# Side-chain swaps in a nanobody designed against ThsB

The target is the Thoeris protein ThsB, a TIR-like domain-containing protein from Actinomycetes.

Target sequence: MANKTVFIAFAKEDERTRDLFVGQRKLGNTPYDWTDMSVKNPYDTEWKERVRTRIRRSDGVIALISSSTPNAAGQLWEIKCAREEDKPLLGIWIEDGYRTKPVQMGTAPCKTWTWQNVGDFIDGL

Starting nanobody, numbered sequentially: EVQVVESGGGLVQPGGSLRLSCAASGFDSGSVIWMMAWYRQAPGNQHERVAIISNPGSTSYRDSVKGRFTISRDNAKNTGYLQMNSLKSEDTAVYYCATFALDLDFGIIITRYWGQGTQVTVSS

Predicted complex (target, then binder):
Amino acid sequence: MANKTVFIAFAKEDERTRDLFVGQRKLGNTPYDWTDMSVKNPYDTEWKERVRTRIRRSDGVIALISSSTPNAAGQLWEIKCAREEDKPLLGIWIEDGYRTKPVQMGTAPCKTWTWQNVGDFIDGL
Amino acid sequence: EVQVVESGGGLVQPGGSLRLSCAASGFDSGSVIWMMAWYRQAPGNQHERVAIISNPGSTSYRDSVKGRFTISRDNAKNTGYLQMNSLKSEDTAVYYCATFALDLDFGIIITRYWGQGTQVTVSS
């Protein structure tokens, strides 16, 4: 059975929810704090190239979707990049009552936050 | 190098119990275990996920094992467990642990690592 990798795209405002999603409370103090919105810069060529490299190496992308997503230019660029690289893409609704799919998701599905839905996505990669 | 090692398989009669263990090691200091899952594969079949547990402990089970199997984890030891009760002949399979490690290198990358498998045989 082959190992599989997944890239997580999220808005800075959702950092604590992302931590719950991945079960990690210390992501904000890592040497890779660029996942904080202060370092996600879709106008920075180096940042975009590094993100594209990671997405290209990944087998799929999960986007954590909330009411913050429409204004999260970095996250939206990550989602666009996943589609440009033809990667399997799943949105996960992380905010109760918010179910607006970003246009950048295109035809990619968005589903409720359950570990069954996450596991099924990864199993299909 | 990440390593995932299963143990605890064996031969048991129907209605019996087994406890599988999954030891995960070799992670870089910036890596954590996101999820652990147990899969099984009987001869001639595709593998199937039977249970999954997140950090900090949310679980999901395949319908055929609900109420009989319990997944758990000890985060301090990077070890997962599958308690299998009321075993049936259809539970006979090789059981694989999968460990989903979070790699904090530039972005959030999650990699699923497989163990070698441990045989469970339920037979009269």

Every structure and binding outcome described here is a computational prediction, not a measurement.

## Round 1: M35V+S54Y+G107L+T111S

M35V+S54Y+G107L+T111S is strongly disfavored by the calculation. In the starting nanobody, M35 and S54 lie against target W115, T111 rests on target T5, and G107 has no steady partner. The variant cannot be placed reliably on the target, and no single swap can be blamed. The starting sequence remains the working design.

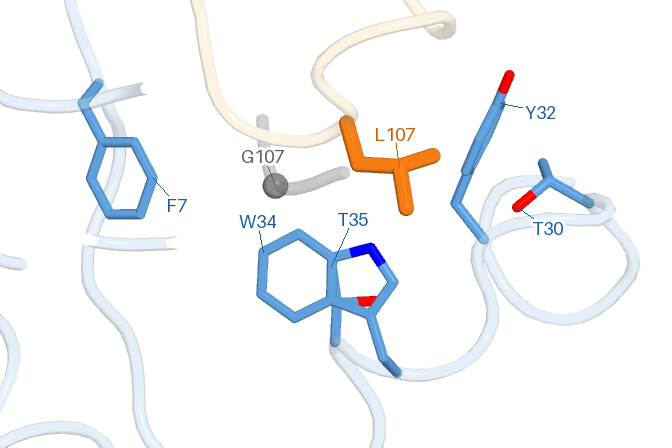
G107L is overlaid on the earlier pose near target F7, Y32 and W34, with the old residue gray, the new orange and the target blue. The close-ups each come from a single predicted structure, whose polar contacts are dashed; the text counts only contacts that most of the models share.

## Round 2: I52F+L102D+L104I+T111F

I52F+L102D+L104I+T111F is predicted to weaken binding. The pose shifts: binder F52 leans more fully on target W115, position 104 moves from target L27 to Y32, and F111 stays on target T5. Aspartate at 102 loses leucine's contacts with target V22 and Q24, a plausible cost of replacing a nonpolar side chain with a charge.

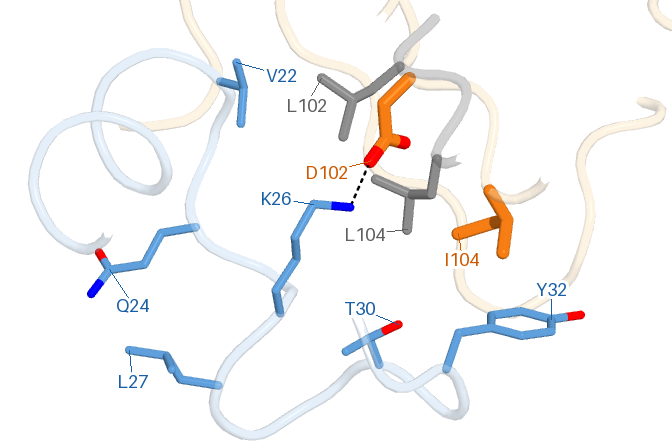
L104I and L102D are shown with target V22, Q24, L27 and Y32.

## Round 3: I110E

The calculation strongly disfavors I110E. Binder I110 belongs to a stretch of CDR3 that pairs with a target strand, hydrogen bonding to the V6 backbone while its side chain touches target I8. Glutamate yields no reliable pose, probably because its charge is poorly accommodated among these nonpolar residues.

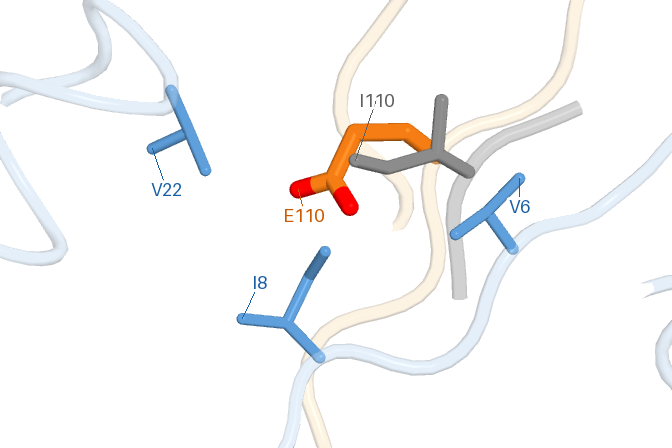
I110E is shown with target V6, I8 and V22.

## Round 4: I110L

I110L is predicted to strengthen binding greatly and enters the working design. Leucine keeps the backbone bond to target V6 but gives up the contact with target I8. Elsewhere, binder F106 gains a backbone hydrogen bond to target R54, while binder V32 and L102 leave target Q24. These contacts do not explain so large a gain. Leucine, which branches farther from the backbone, may simply fit the space better.

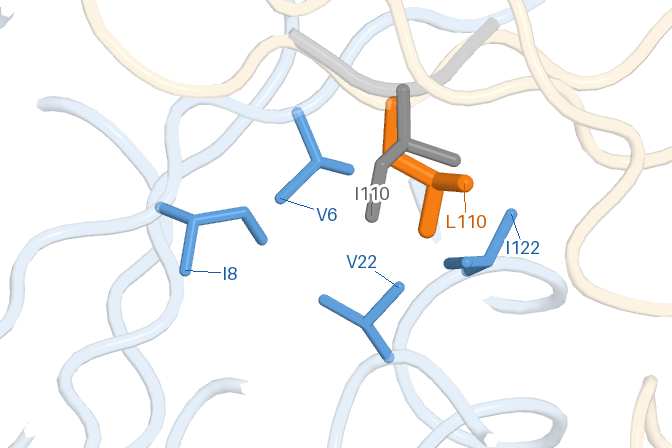
I110L is shown with target V6, I8, V22 and I122.

## Round 5: M35I

Predicted binding weakens sharply with M35I. Both side chains at this CDR1 position touch target W115, but binder S60 loses its hydrogen bond to target Q116 and binder F106 leaves target R50. A stiffer, β-branched residue may seat the nanobody less well than flexible methionine, consistent with the result for the M35V combination.

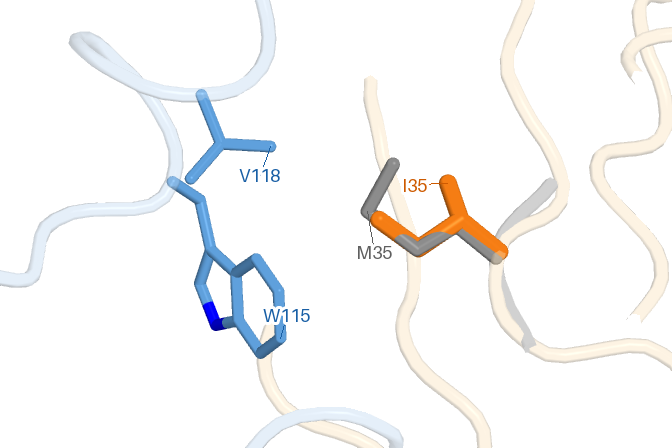
M35I appears beside target W115 and V118.

## Round 6: W34F+L104F+I108L+R112W

W34F+L104F+I108L+R112W is heavily disfavored by the calculation. The smaller ring at binder position 34 loses target F21 and V118, while F104 stays on target Y32. Positions 108 and 112 retain their strand pairing, but L108 trades target F10 and W34 for R18, and W112 forfeits the salt bridge to target D123. These losses cannot be weighed separately.

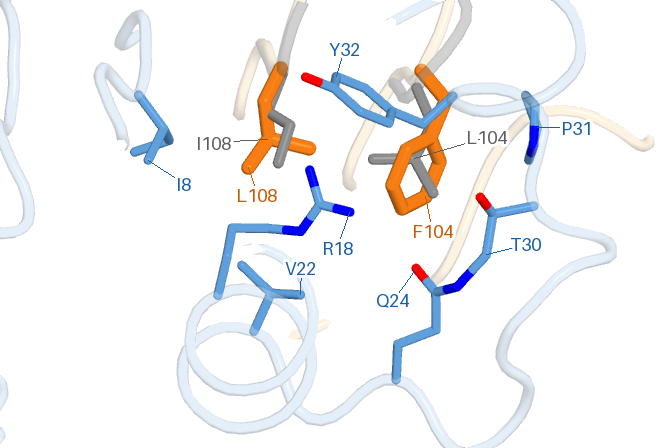
I108L and L104F are drawn with target I8, R18 and Y32.

## Round 7: V32Y+S54Y+N55L+I108S

Much weaker binding is predicted for V32Y+S54Y+N55L+I108S. In a shifted pose, binder Y32, Y54 and L55 meet target Q24, W115 and G23, respectively. Serine at 108 preserves the backbone bond but loses side-chain contact with target I8 and F10. It may be too small and polar for that patch, although its effect is not isolated.

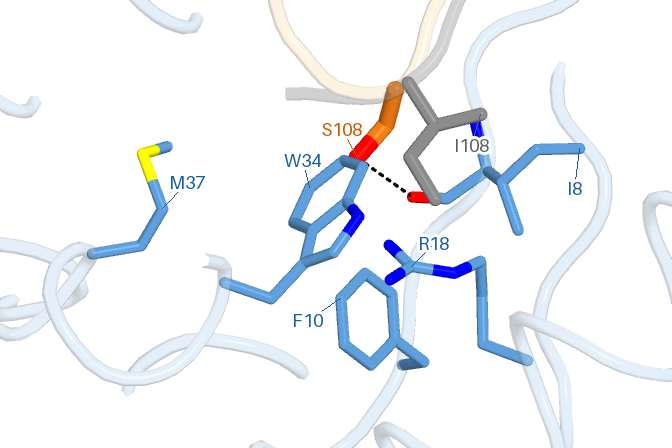
I108S is shown with target I8, F10 and W34.

## Round 8: S31T+P56K+L104F+F106E

The calculation favors S31T+P56K+L104F+F106E, and all four swaps join I110L in the working design. Binder T31 remains without a steady partner, while K56 adds a hydrogen bond to the backbone of target D19. F104 extends leucine's contact with target Y32 to target W34 and M37, a surface suited to an aromatic ring.

At 106, glutamate gives up phenylalanine's contacts with target W47, V51 and R54 but forms a salt bridge with target R50. Binder N55 also gains a hydrogen bond to the target F21 backbone. Both packing and charge pairing may contribute, so the credit belongs to the set.

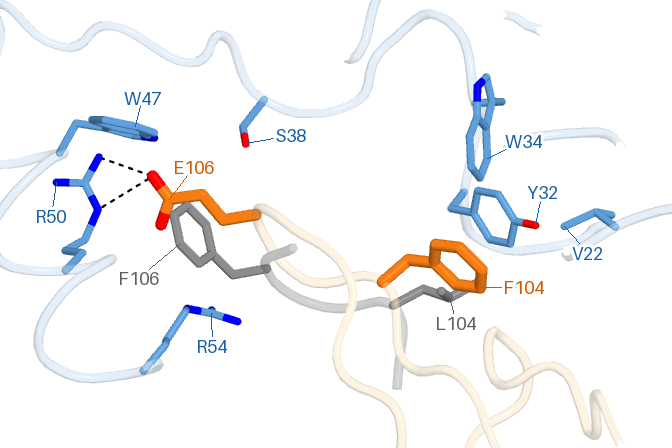
F106E and L104F are shown with target Y32, W34, W47, R50 and R54.

## Round 9: S58Y

S58Y leaves predicted binding essentially unchanged and is not kept. Serine at this CDR2 position only grazes target W115, whereas tyrosine rests against it. Several binder residues already cover that tryptophan, so further contact may add little.

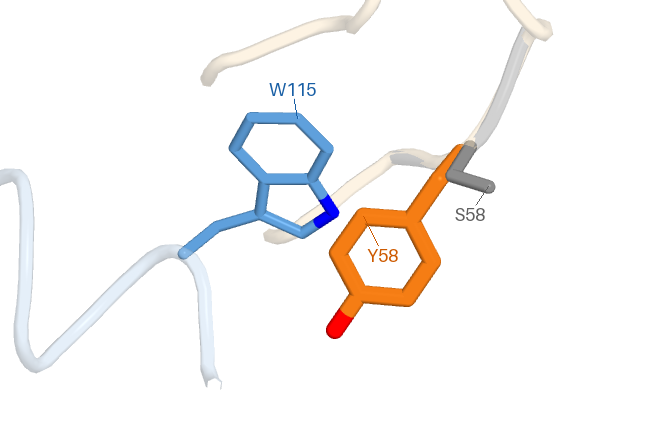
S58Y appears beside target W115.

## Round 10: N55I+S58H+L102W+E106D

N55I+S58H+L102W+E106D is predicted to weaken binding substantially. Binder I55 cannot make asparagine's hydrogen bond to target F21, and H58 scarcely reaches target W115. The bulky W102 leaves target F21 for I8 and V22, while the shorter acid at 106 pairs with target R57 instead of R50. Binder K56 also loses its bond to target D19. The new contacts apparently fail to compensate for those displaced.

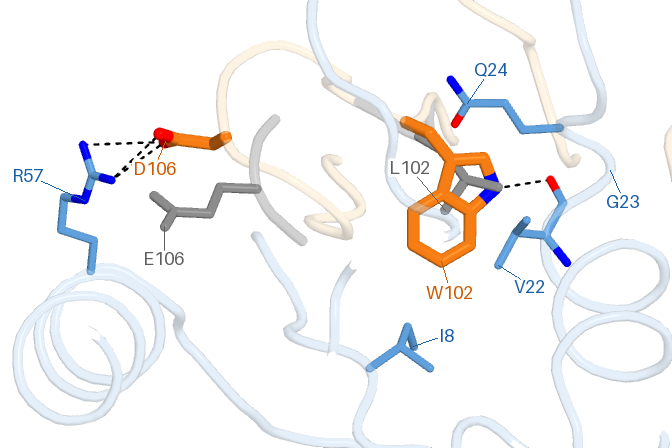
E106D and L102W are shown near target I8, V22 and R57, with the old binder overlaid on the new pose.

## Round 11: D105E+E106L+I108M+Y113T

D105E+E106L+I108M+Y113T is disfavored by the calculation. Binder M108 keeps isoleucine's partners, and T113 makes closer contact with target N3. The swaps at 105 and 106 remove the salt bridges to target R54 and R50, which may account for the decline. E105 retains its charge yet loses its partner, suggesting that side-chain length affects the pairing.

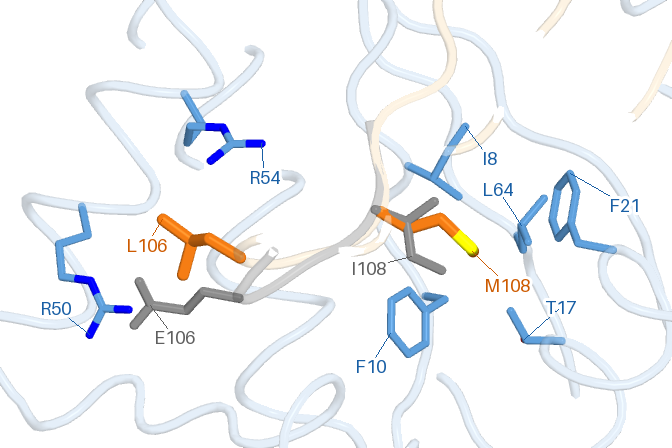
I108M and E106L are drawn with target I8, F10, F21, R50 and R54.

## Round 12: G30N+W34L+D105G+R112L

The calculation is largely indifferent to G30N+W34L+D105G+R112L, so the working design stands. Binder L34 keeps target F21 and W115 but loses target L20 and W113. G105 and L112 give up salt bridges to target R54 and D123. New contacts may offset this: N30 meets target P31, the G105 backbone bonds to target Y32, and L112 rests on target K4 while staying strand-paired.

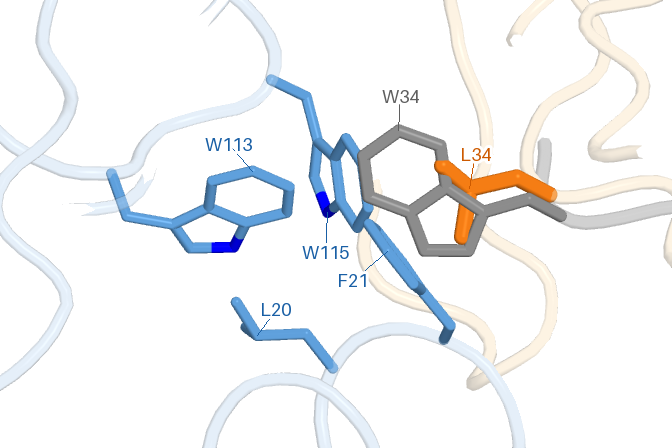
Binder W34L is shown with target L20, F21, W113 and W115.

## Round 13: L110Y

A large loss of binding is predicted for L110Y. Tyrosine keeps the backbone bond to target V6 and adds contact with target I8 and V22. However, binder W34 switches its hydrogen bond from target L20 to F21, and binder N55 loses its own bond to that residue. The ring probably crowds a space that suits leucine, disturbing its neighbors.

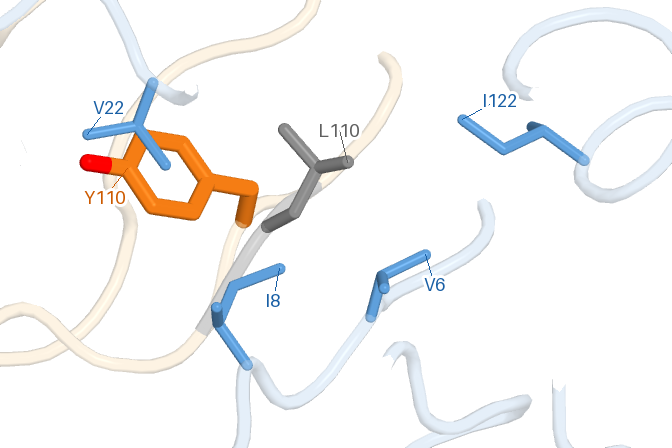
L110Y is shown with target V6, I8, V22 and I122.

## Round 14: G30R+V32L+L110F+T111S

The calculation strongly disfavors G30R+V32L+L110F+T111S. In the working design, G30 and V32 only brush the target, while L110 and T111 lie along target V6 and T5. The variant has no trustworthy pose from which to read contacts, though the result agrees with poor tolerance of a ring at 110.

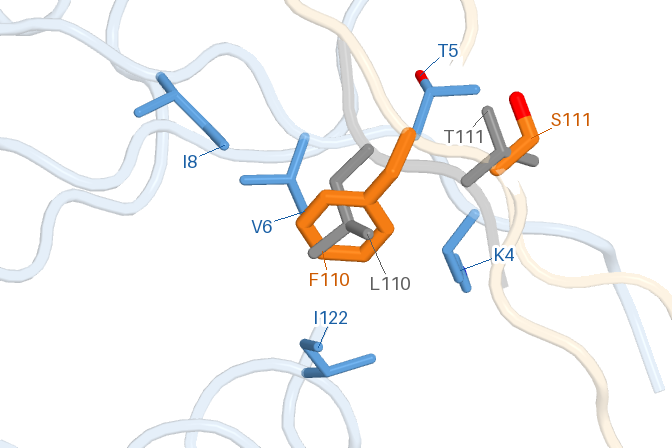
L110F and T111S appear with target K4, T5, V6 and I8.

## Round 15: S29D+V32I+L102W+L110F

S29D+V32I+L102W+L110F greatly weakens predicted binding. Binder D29 has no steady partner, I32 meets target G23 and Q24, W102 leaves target F21 for R18, V22 and Q24, and F110 presses on target V6 and I8. The pose shifts, and binder W34 and N55 change much as they do with L110Y, again suggesting excess bulk.

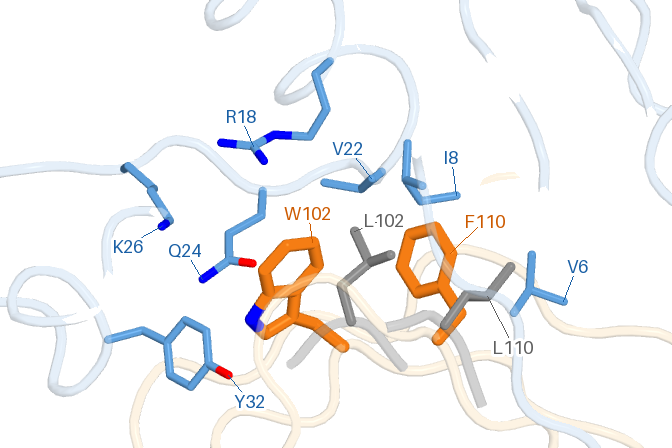
L110F and L102W are shown with target V6, I8, R18, V22 and Q24.

## Round 16: Y61L

Y61L makes no appreciable difference to predicted binding and is set aside. Neither side chain at this CDR2 position steadily touches the target. Binder S58 gains contact with target W115, again without evident benefit.

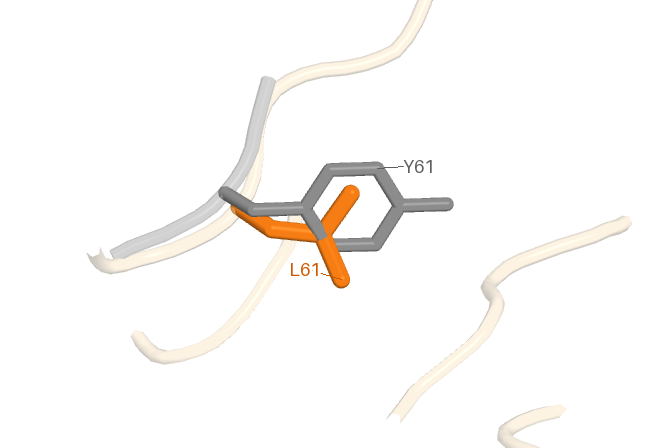
Y61L is shown with no target residue close enough to draw.

## Round 17: W34L

Predicted binding holds about level with W34L, and the working design keeps tryptophan. Leucine loses the hydrogen bond to target L20 and the contact with target W113 but still covers target F21 and W115. Binder F104 also gains target V22. A smaller nonpolar side chain thus appears sufficient here.

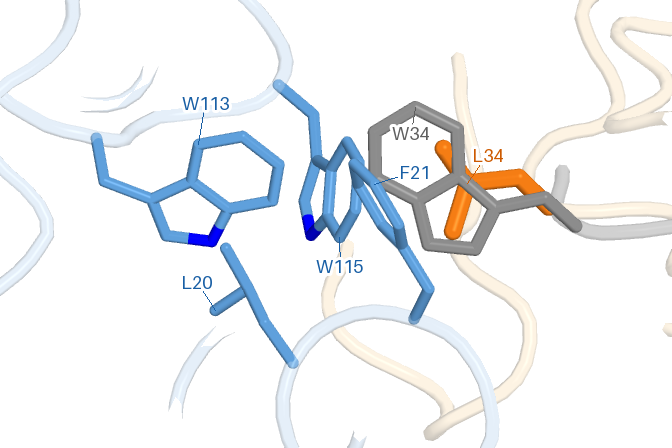
Binder W34L is drawn with target L20, F21, W113 and W115.

## Round 18: Y113N

Y113N is predicted to weaken binding. Tyrosine hardly reaches target N3, whereas asparagine sits against it and forms a hydrogen bond. Farther away, binder W34 and N55 lose their bonds to the backbone of target L20 and F21. Tyrosine may help support the binder's loops, though the contacts do not establish this.

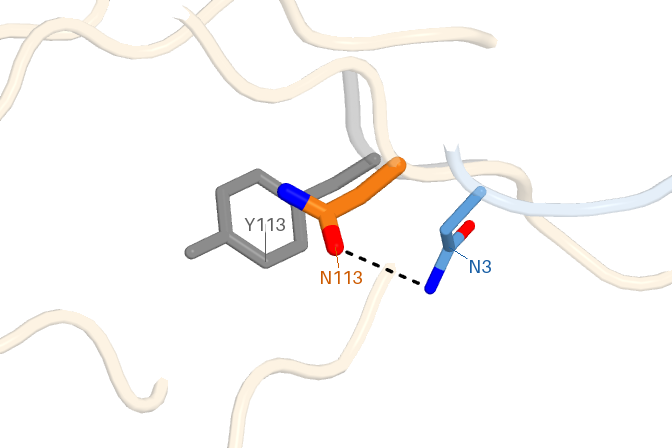
Binder Y113N appears beside target N3.

## Final design

The best design carries S31T+P56K+L104F+F106E+I110L. Its interface is modelled with confidence, and it is predicted to bind much more strongly than the starting nanobody.

Final sequence: EVQVVESGGGLVQPGGSLRLSCAASGFDSGTVIWMMAWYRQAPGNQHERVAIISNKGSTSYRDSVKGRFTISRDNAKNTGYLQMNSLKSEDTAVYYCATFALDFDEGIILTRYWGQGTQVTVSS

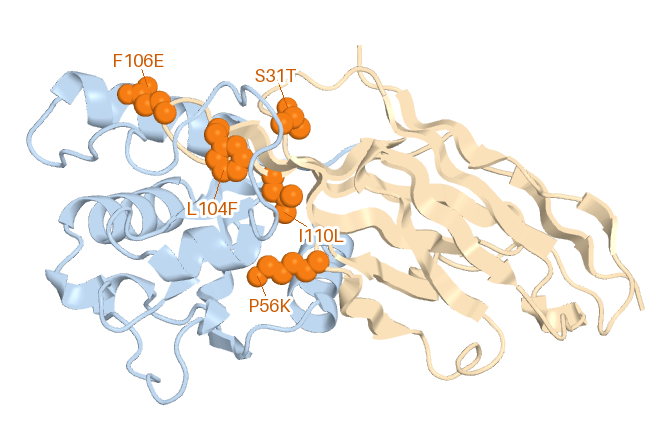
The final complex shows the target in pale blue, the binder in pale orange and the changed side chains as orange spheres.

## What the predictions favor against ThsB

The predictions favor a CDR3 whose backbone at 108, 110 and 112 pairs with target I8, V6 and K4. The clearest preference is leucine at 110, where isoleucine, glutamate and tyrosine all fare far worse, as do combinations containing phenylalanine. Nearby, nonpolar I108 covers target I8, F10 and F21, and L102 also rests on target F21.

An aromatic residue at 104 against target Y32, W34 and M37, glutamate at 106 facing target R50, and lysine at 56 reaching target D19 are favored as part of one set. Around target W115, the calculation prefers methionine at binder position 35 and accepts tryptophan or leucine at 34. Framework Y39 and R49 make polar contacts with target D123 but remain untested.

The predictions argue against β-branching at binder position 35, an acid or ring at 110, and asparagine at 113. Combined swaps also caution, less certainly, against tryptophan or aspartate at 102, serine at 108, and losing the salt bridges at 105 and 106 together. An added local contact is a poor guide to predicted binding when it unsettles the rest of the interface.